Biochemist: How does a nanobody grip a site where helices expose leucines and a tyrosine, right beside a loop carrying both positive and negative charge? The target is a PadR family transcriptional regulator from Eubacteriales, possibly just one domain of it.

The target sequence is: MDNNKSNFRRGSVELMVLYLLSLRDYYGYELTQILKEQTNGVMDIPVGSLYPALYKLIDAGLISDYKMPAGKRLMRVYYHLEASGKKRLELLLKDYRETHEAINNILNYTGDEEIHE

The starting nanobody is: QVQLVESGGGSVQAGGSLRLSCAASGNTDILSFMGWFRQAPGKEREGVAALLLIVGRPYYADSVKGRFTVSLDNAKNTVYLQMNSLKPEDTALYYCAARSSGRGPDQLSPDSYEYWGQGTQVTVSA

Here is the predicted structure of the unmutated complex.
Amino acid sequence: MDNNKSNFRRGSVELMVLYLLSLRDYYGYELTQILKEQTNGVMDIPVGSLYPALYKLIDAGLISDYKMPAGKRLMRVYYHLEASGKKRLELLLKDYRETHEAINNILNYTGDEEIHE
Amino acid sequence: QVQLVESGGGSVQAGGSLRLSCAASGNTDILSFMGWFRQAPGKEREGVAALLLIVGRPYYADSVKGRFTVSLDNAKNTVYLQMNSLKPEDTALYYCAARSSGRGPDQLSPDSYEYWGQGTQVTVSA
Repeated sequence: MDNNKSNFRRGSVELMVLYLLSLRDYYGYELTQILKEQTNGVMDIPVGSLYPALYKLIDAGLISDYKMPAGKRLMRVYYHLEASGKKRLELLLKDYRETHEAINNILNYTGDEEIHE
Repeated sequence: QVQLVESGGGSVQAGGSLRLSCAASGNTDILSFMGWFRQAPGKEREGVAALLLIVGRPYYADSVKGRFTVSLDNAKNTVYLQMNSLKPEDTALYYCAARSSGRGPDQLSPDSYEYWGQGTQVTVSA
């Protein structure tokens, strides 16, 4: 079931998108391709699923969008990281690193330690 | 408005080391990258090293990899360039530069950078 497999994936989309936009502005299809290719297919998110996430980020003021010509008849919607989005990314990175360490501490617990009263 | 002030330039013999500093002040919250560029007489300005500030990821020109290290002191809003094993061809005016995110070329292209320091001279004698 996609819901069970994607608990970590859904929680990671905001972090990954904000991080990518800290590098430069991208358009929506570009973001889907980078996410899929750079994660070896783990983050294979169709554009139609990514746009609701981008909309939430825009509504929260974390990113903005703008249109640019892409040939004579095409317009692409690019996304730009705002200062508030950079601050959010800092918080998400801190939370990710702390959570990652905590999870690994539990996974490394052997069960040998006695409980003190 | 962002201001960048370089320091640490000077003269050294080949094989020596120098450390450059770049202090950033003003509205620094908008910055995504800080980097180092250099310009030798009669040559175009070229990228040396850059740092993605959010995670401290460095980018280096091939000509300086393994010899130069870029780093950040968040507490002082200061980026450093440690230059080891210096060669005469490293002689140049070194500039600190900074940019926000945006649609631009690679991290070492001068055209991508919005804010510039005045430069500090590095001279390496044979």

Structural biologist: It has to cover nonpolar surface while satisfying polar neighbours. All structures and binding changes here are computed, not measured. Numbering runs sequentially along each chain, without an antibody scheme.

Initially, the binder's F33, L52, I54 and V55 cover the target patch around Y19, L23, L89 and L93. CDR1 meets target K86 and K87, while CDR3 reaches target D25. This design is our reference until a candidate beats it.

Biochemist: What about G to R at position 102 of the binder, in CDR3?

Structural biologist: The glycine's backbone hydrogen-bonds to that of target D25. Arginine comes out behind in the prediction, with no reliable placement of the binder. Such a close backbone approach may leave little room for a side chain.

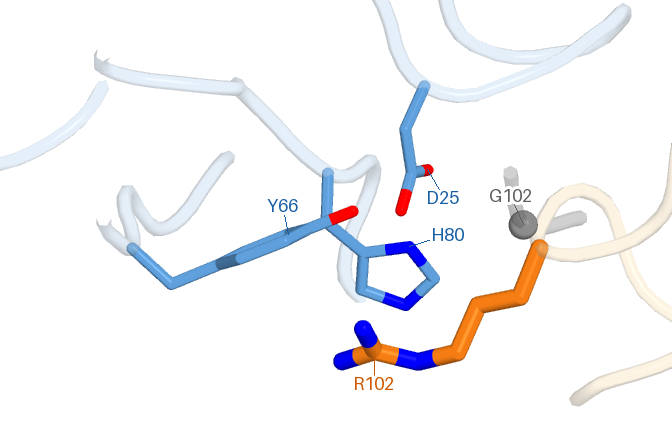
G to R at position 102, with the old residue gray, the new orange, and target D25, Y66 and H80 blue. The close-ups each come from a single predicted structure, whose polar contacts are dashed; the text counts only contacts that most of the models share.

Biochemist: And that same change together with R to P at position 103?

Structural biologist: Next to the glycine, binder R103 only grazes target R24, D25, Y66 and Y78. The prediction puts this pair far behind, and its pose is uncertain. Proline might restrict a loop already struggling to accommodate arginine.

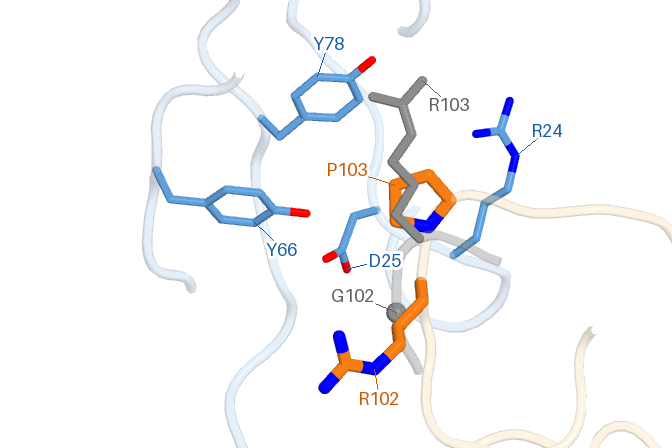
G to R at position 102 and R to P at position 103, with target R24, D25, Y66 and Y78.

Biochemist: In CDR1, what does F to W at position 33 do?

Structural biologist: The phenylalanine rests against target L23. This candidate comes out about level, so the reference stays. Tryptophan keeps the packing and hydrogen-bonds to that leucine's backbone, perhaps only repaying the cost of displacing water.

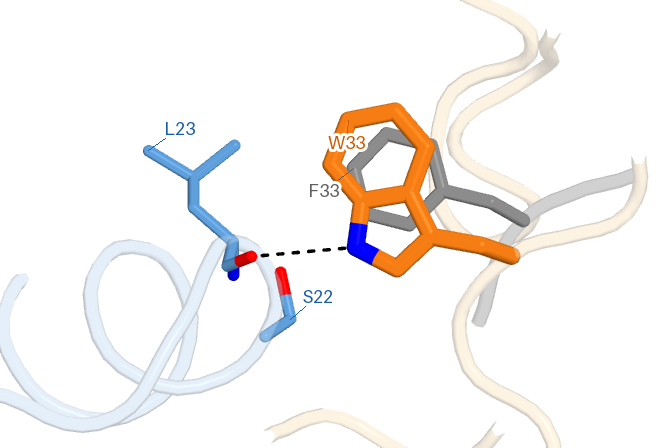
F to W at position 33, beside target S22 and L23.

Biochemist: Suppose we combine S to F at position 32 with R to N at position 57.

Structural biologist: The serine brushes target S22, and the CDR2 arginine hydrogen-bonds to target Y19. Together the changes fall far behind in the prediction, without a dependable pose. Phenylalanine's bulk or asparagine's shorter reach could be responsible.

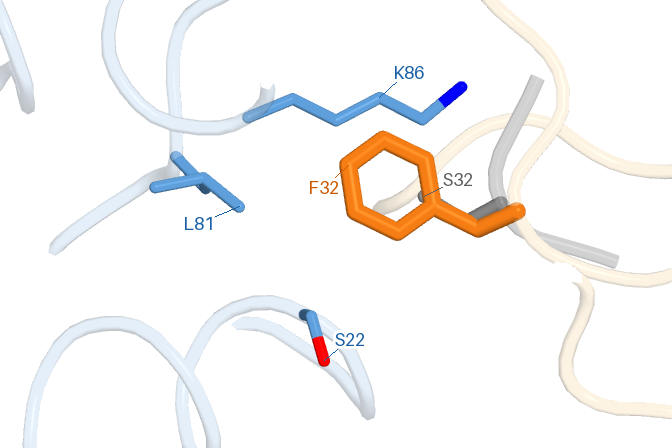
S to F at position 32, with target S22, L81 and K86.

Biochemist: How does G to D at position 104 fare?

Structural biologist: This CDR3 glycine scarcely meets target R24. The candidate comes out far ahead in the prediction and becomes the reference. The aspartate itself makes no lasting target contact. However, binder S101 now hydrogen-bonds to target D25 and the L21 backbone, and lies against target R24 instead of S22. Binder D29 loses its backbone hydrogen bond to target K86. I infer an indirect effect, with aspartate favoring a loop shape that fits better.

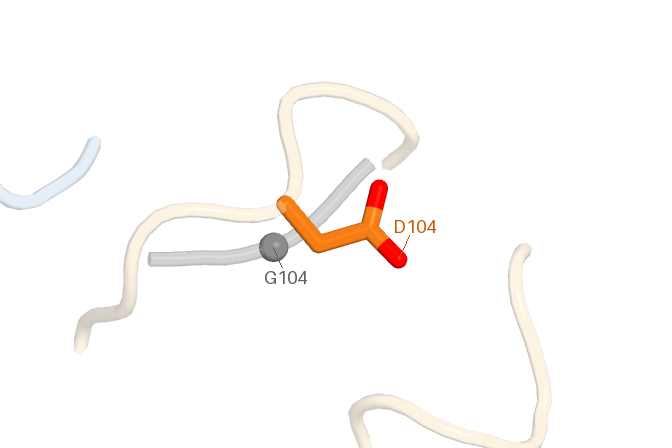
G to D at position 104, with no target residue near enough to draw.

Biochemist: With D104 in place, what happens to G to R at position 102?

Structural biologist: The glycine still pairs with the target's D25 backbone. Here arginine lands far behind in the prediction. No trustworthy pose emerges, and the spot presumably remains cramped.

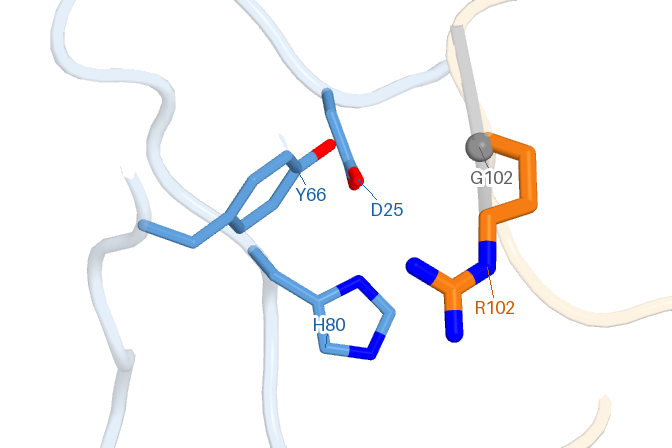
G to R at position 102, near target D25, Y66 and H80.

Biochemist: And P to L at position 105?

Structural biologist: That CDR3 proline sits against target R24. In the prediction, leucine comes out behind. It touches the same residue, so the contacts don't explain the difference; proline's rigidity may matter.

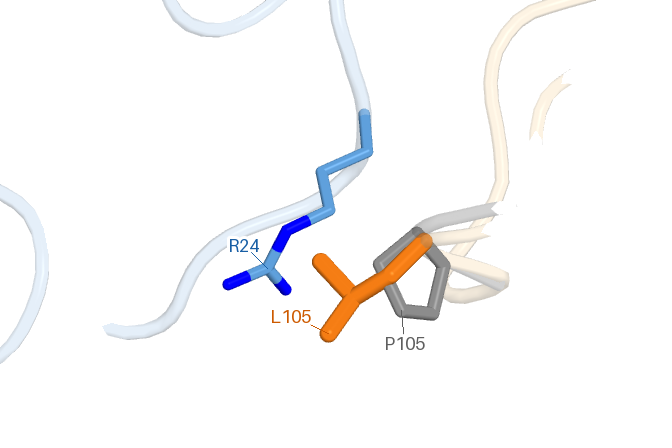
P to L at position 105, beside target R24.

Biochemist: What of I to N at position 54 with S to K at position 101?

Structural biologist: The CDR2 isoleucine nestles among target Y19, L89, E90 and L93. The serine hydrogen-bonds to target L21, D25 and H80 and contacts R24. This candidate is far behind in the prediction, its placement unresolved. Asparagine may suit the largely nonpolar patch poorly, or lysine may be too long for the serine's niche.

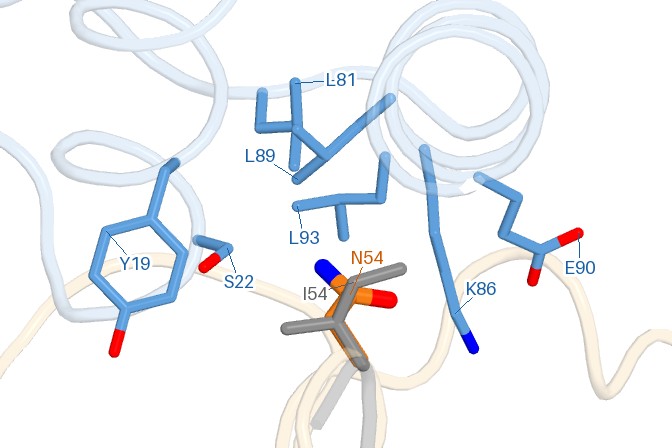
I to N at position 54, overlaid on the reference pose, with target residues including Y19, L89, E90 and L93.

Biochemist: What does S to D at position 101 do alone?

Structural biologist: It replaces that same hydrogen-bonding serine, and the prediction leaves it far behind. The new contacts are uncertain, but a larger, negative group beside target D25 plausibly brings crowding and repulsion.

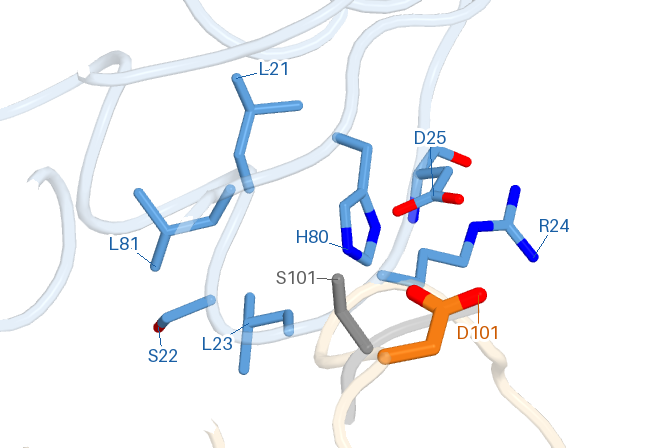
S to D at position 101, overlaid on the reference pose, with target residues including L21, R24, D25 and H80.

Biochemist: How about I to D at position 54 with S to T at position 100?

Structural biologist: The isoleucine covers the helical patch, while this CDR3 serine hardly reaches target H80. The pair comes out far behind in the prediction, with no settled pose. Burying a carboxylate near target E90 would probably be costly, though threonine's part can't be separated.

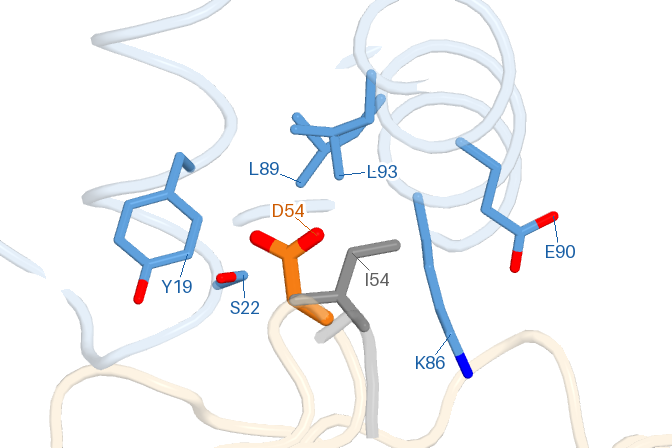
I to D at position 54, overlaid on the reference pose, with target residues including Y19, L89, E90 and L93.

Biochemist: Take I to Y at position 30 with R to L at position 57.

Structural biologist: The CDR1 isoleucine skims target A83, and the arginine bonds to target Y19. The prediction places this candidate behind. Tyrosine settles against A83, but leucine only grazes Y19. The added packing may not make up for the lost hydrogen bond.

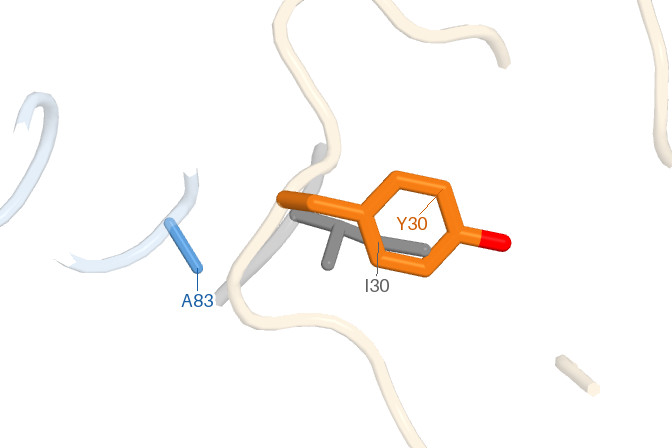
I to Y at position 30, beside target A83.

Biochemist: What about F to W at position 33 with S to G at position 101?

Structural biologist: The phenylalanine lies on target L23, and the serine engages target L21, R24, D25 and H80. This pair comes out ahead in the prediction, and both changes join D104 in the reference. Tryptophan hydrogen-bonds to the target's L23 backbone. The new glycine only brushes target D25 and H80, but binder G102 gains another backbone hydrogen bond to D25. Glycine may let the loop settle closer. Tryptophan alone is level on the starting design, but neither change is isolated on this one.

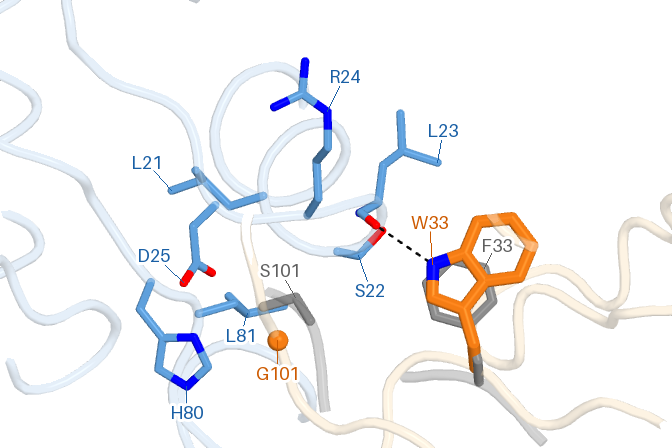
F to W at position 33 and S to G at position 101, with target L21 through D25, H80 and L81.

Biochemist: And R to P at position 103 by itself?

Structural biologist: In this reference, the arginine hydrogen-bonds to target Y66, lies across target Y66, M68 and Y78, and bonds through its backbone to target R24. Proline comes out roughly even in the prediction and isn't kept. It loses Y66 but retains the other contacts, suggesting that arginine's charged tip is dispensable.

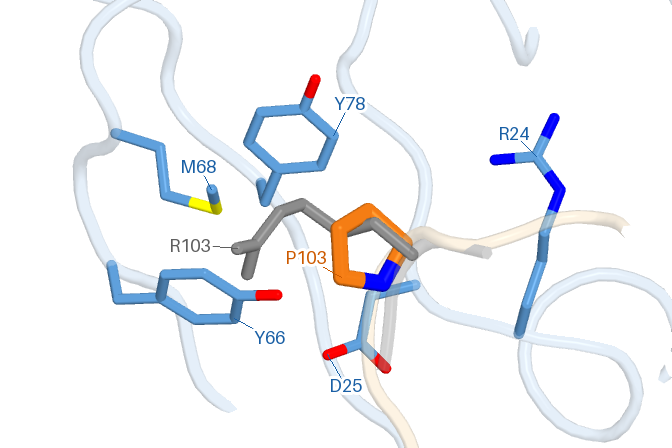
R to P at position 103, with target R24, D25, Y66, M68 and Y78.

Biochemist: What follows from G to E at position 102 plus P to L at position 105?

Structural biologist: The glycine bonds to target D25, and the proline leans on target R24. Replacing both puts the candidate far behind in the prediction, with no clear pose. Glutamate may crowd and repel D25, while leucine may loosen the loop.

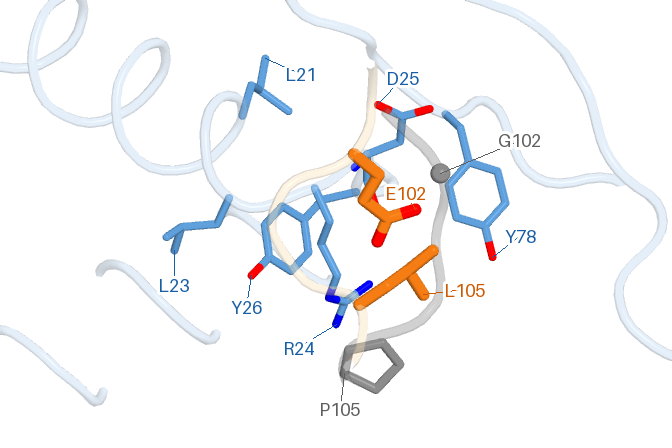
G to E at position 102 and P to L at position 105, overlaid on the reference pose, with target residues including R24 and D25.

Biochemist: Consider I to Y at position 30 with L to Y at position 52.

Structural biologist: The isoleucine has only a glancing contact with target A83, whereas the CDR2 leucine fits against target Y19 and L23. In the prediction this pair ends up far behind and can't be placed reliably. Since binder Y30 is accommodated in an earlier candidate, I suspect tyrosine's bulk at 52, though that change isn't isolated.

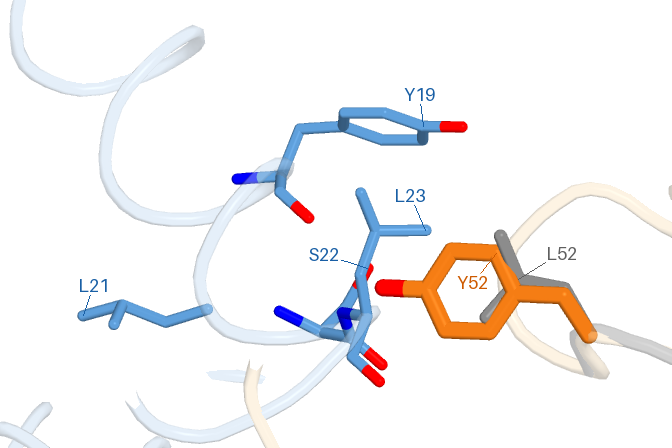
L to Y at position 52, overlaid on the reference pose, with target Y19, L21, S22 and L23.

Biochemist: How does G to Y at position 102 compare?

Structural biologist: Again the glycine holds target D25 through its backbone. Tyrosine comes out far behind in the prediction, without a convincing pose. Together with arginine's result, that points to a need for glycine's small size or backbone freedom.

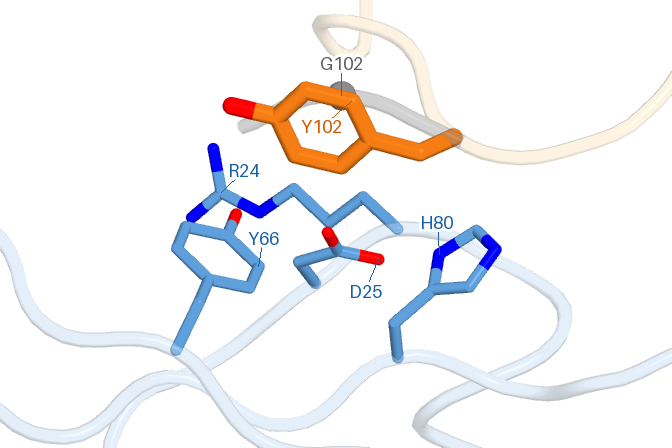
G to Y at position 102, with target R24, D25, Y66 and H80.

Biochemist: And D to E at position 29 with R to Y at position 99?

Structural biologist: The CDR1 aspartate forms a salt bridge with target K87, and the CDR3 arginine lightly touches target L23 and R24. The prediction has this candidate far behind. Glutamate keeps the bridge, rests against K87 and adds a backbone hydrogen bond to target K86. Tyrosine finds no stable target contact, and binder G102 loses its extra bond to target D25. Binder R99 may help shape CDR3, but either change could contribute.

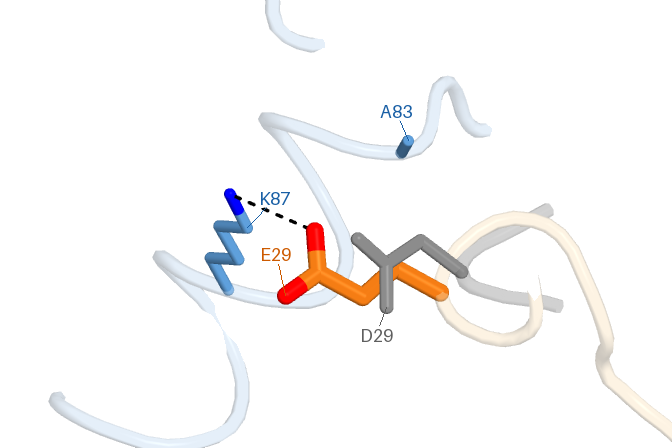
D to E at position 29, with target A83 and K87.

Biochemist: Which design is best overall?

Structural biologist: The one carrying F to W at position 33, S to G at position 101 and G to D at position 104. It comes out far ahead of the start in the prediction, with moderate confidence in its modelled interface.

Its sequence is: QVQLVESGGGSVQAGGSLRLSCAASGNTDILSWMGWFRQAPGKEREGVAALLLIVGRPYYADSVKGRFTVSLDNAKNTVYLQMNSLKPEDTALYYCAARSGGRDPDQLSPDSYEYWGQGTQVTVSA

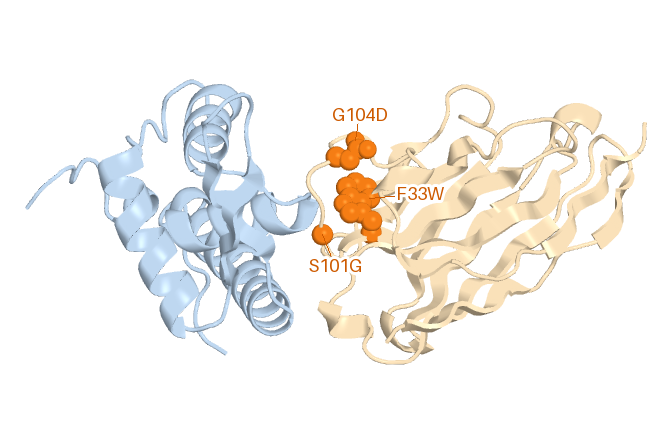
The final complex, with the target pale blue, the binder pale orange and side chains that differ from the start as orange spheres.

Biochemist: So what does this target want from a binder?

Structural biologist: The predictions favor aliphatic side chains at binder positions 52, 54 and 55 on the helical patch around target Y19, with an aromatic at 33 beside target L23. Around that core, they retain binder R57 bonding to target Y19, binder D29 pairing with target K87, and the binder's L31 backbone meeting target K86.

At the target's R24 and D25, they favor a close backbone fit from CDR3: a tiny residue at 101, glycine at 102, aspartate at 104 and proline at 105. Either arginine or proline at 103 can cover target M68 and Y78. They disfavor bulky or charged residues at 101 and 102. On the weaker evidence of paired changes, they also argue against polar residues at 54, tyrosine at 52, and replacing the binder's R57 or R99.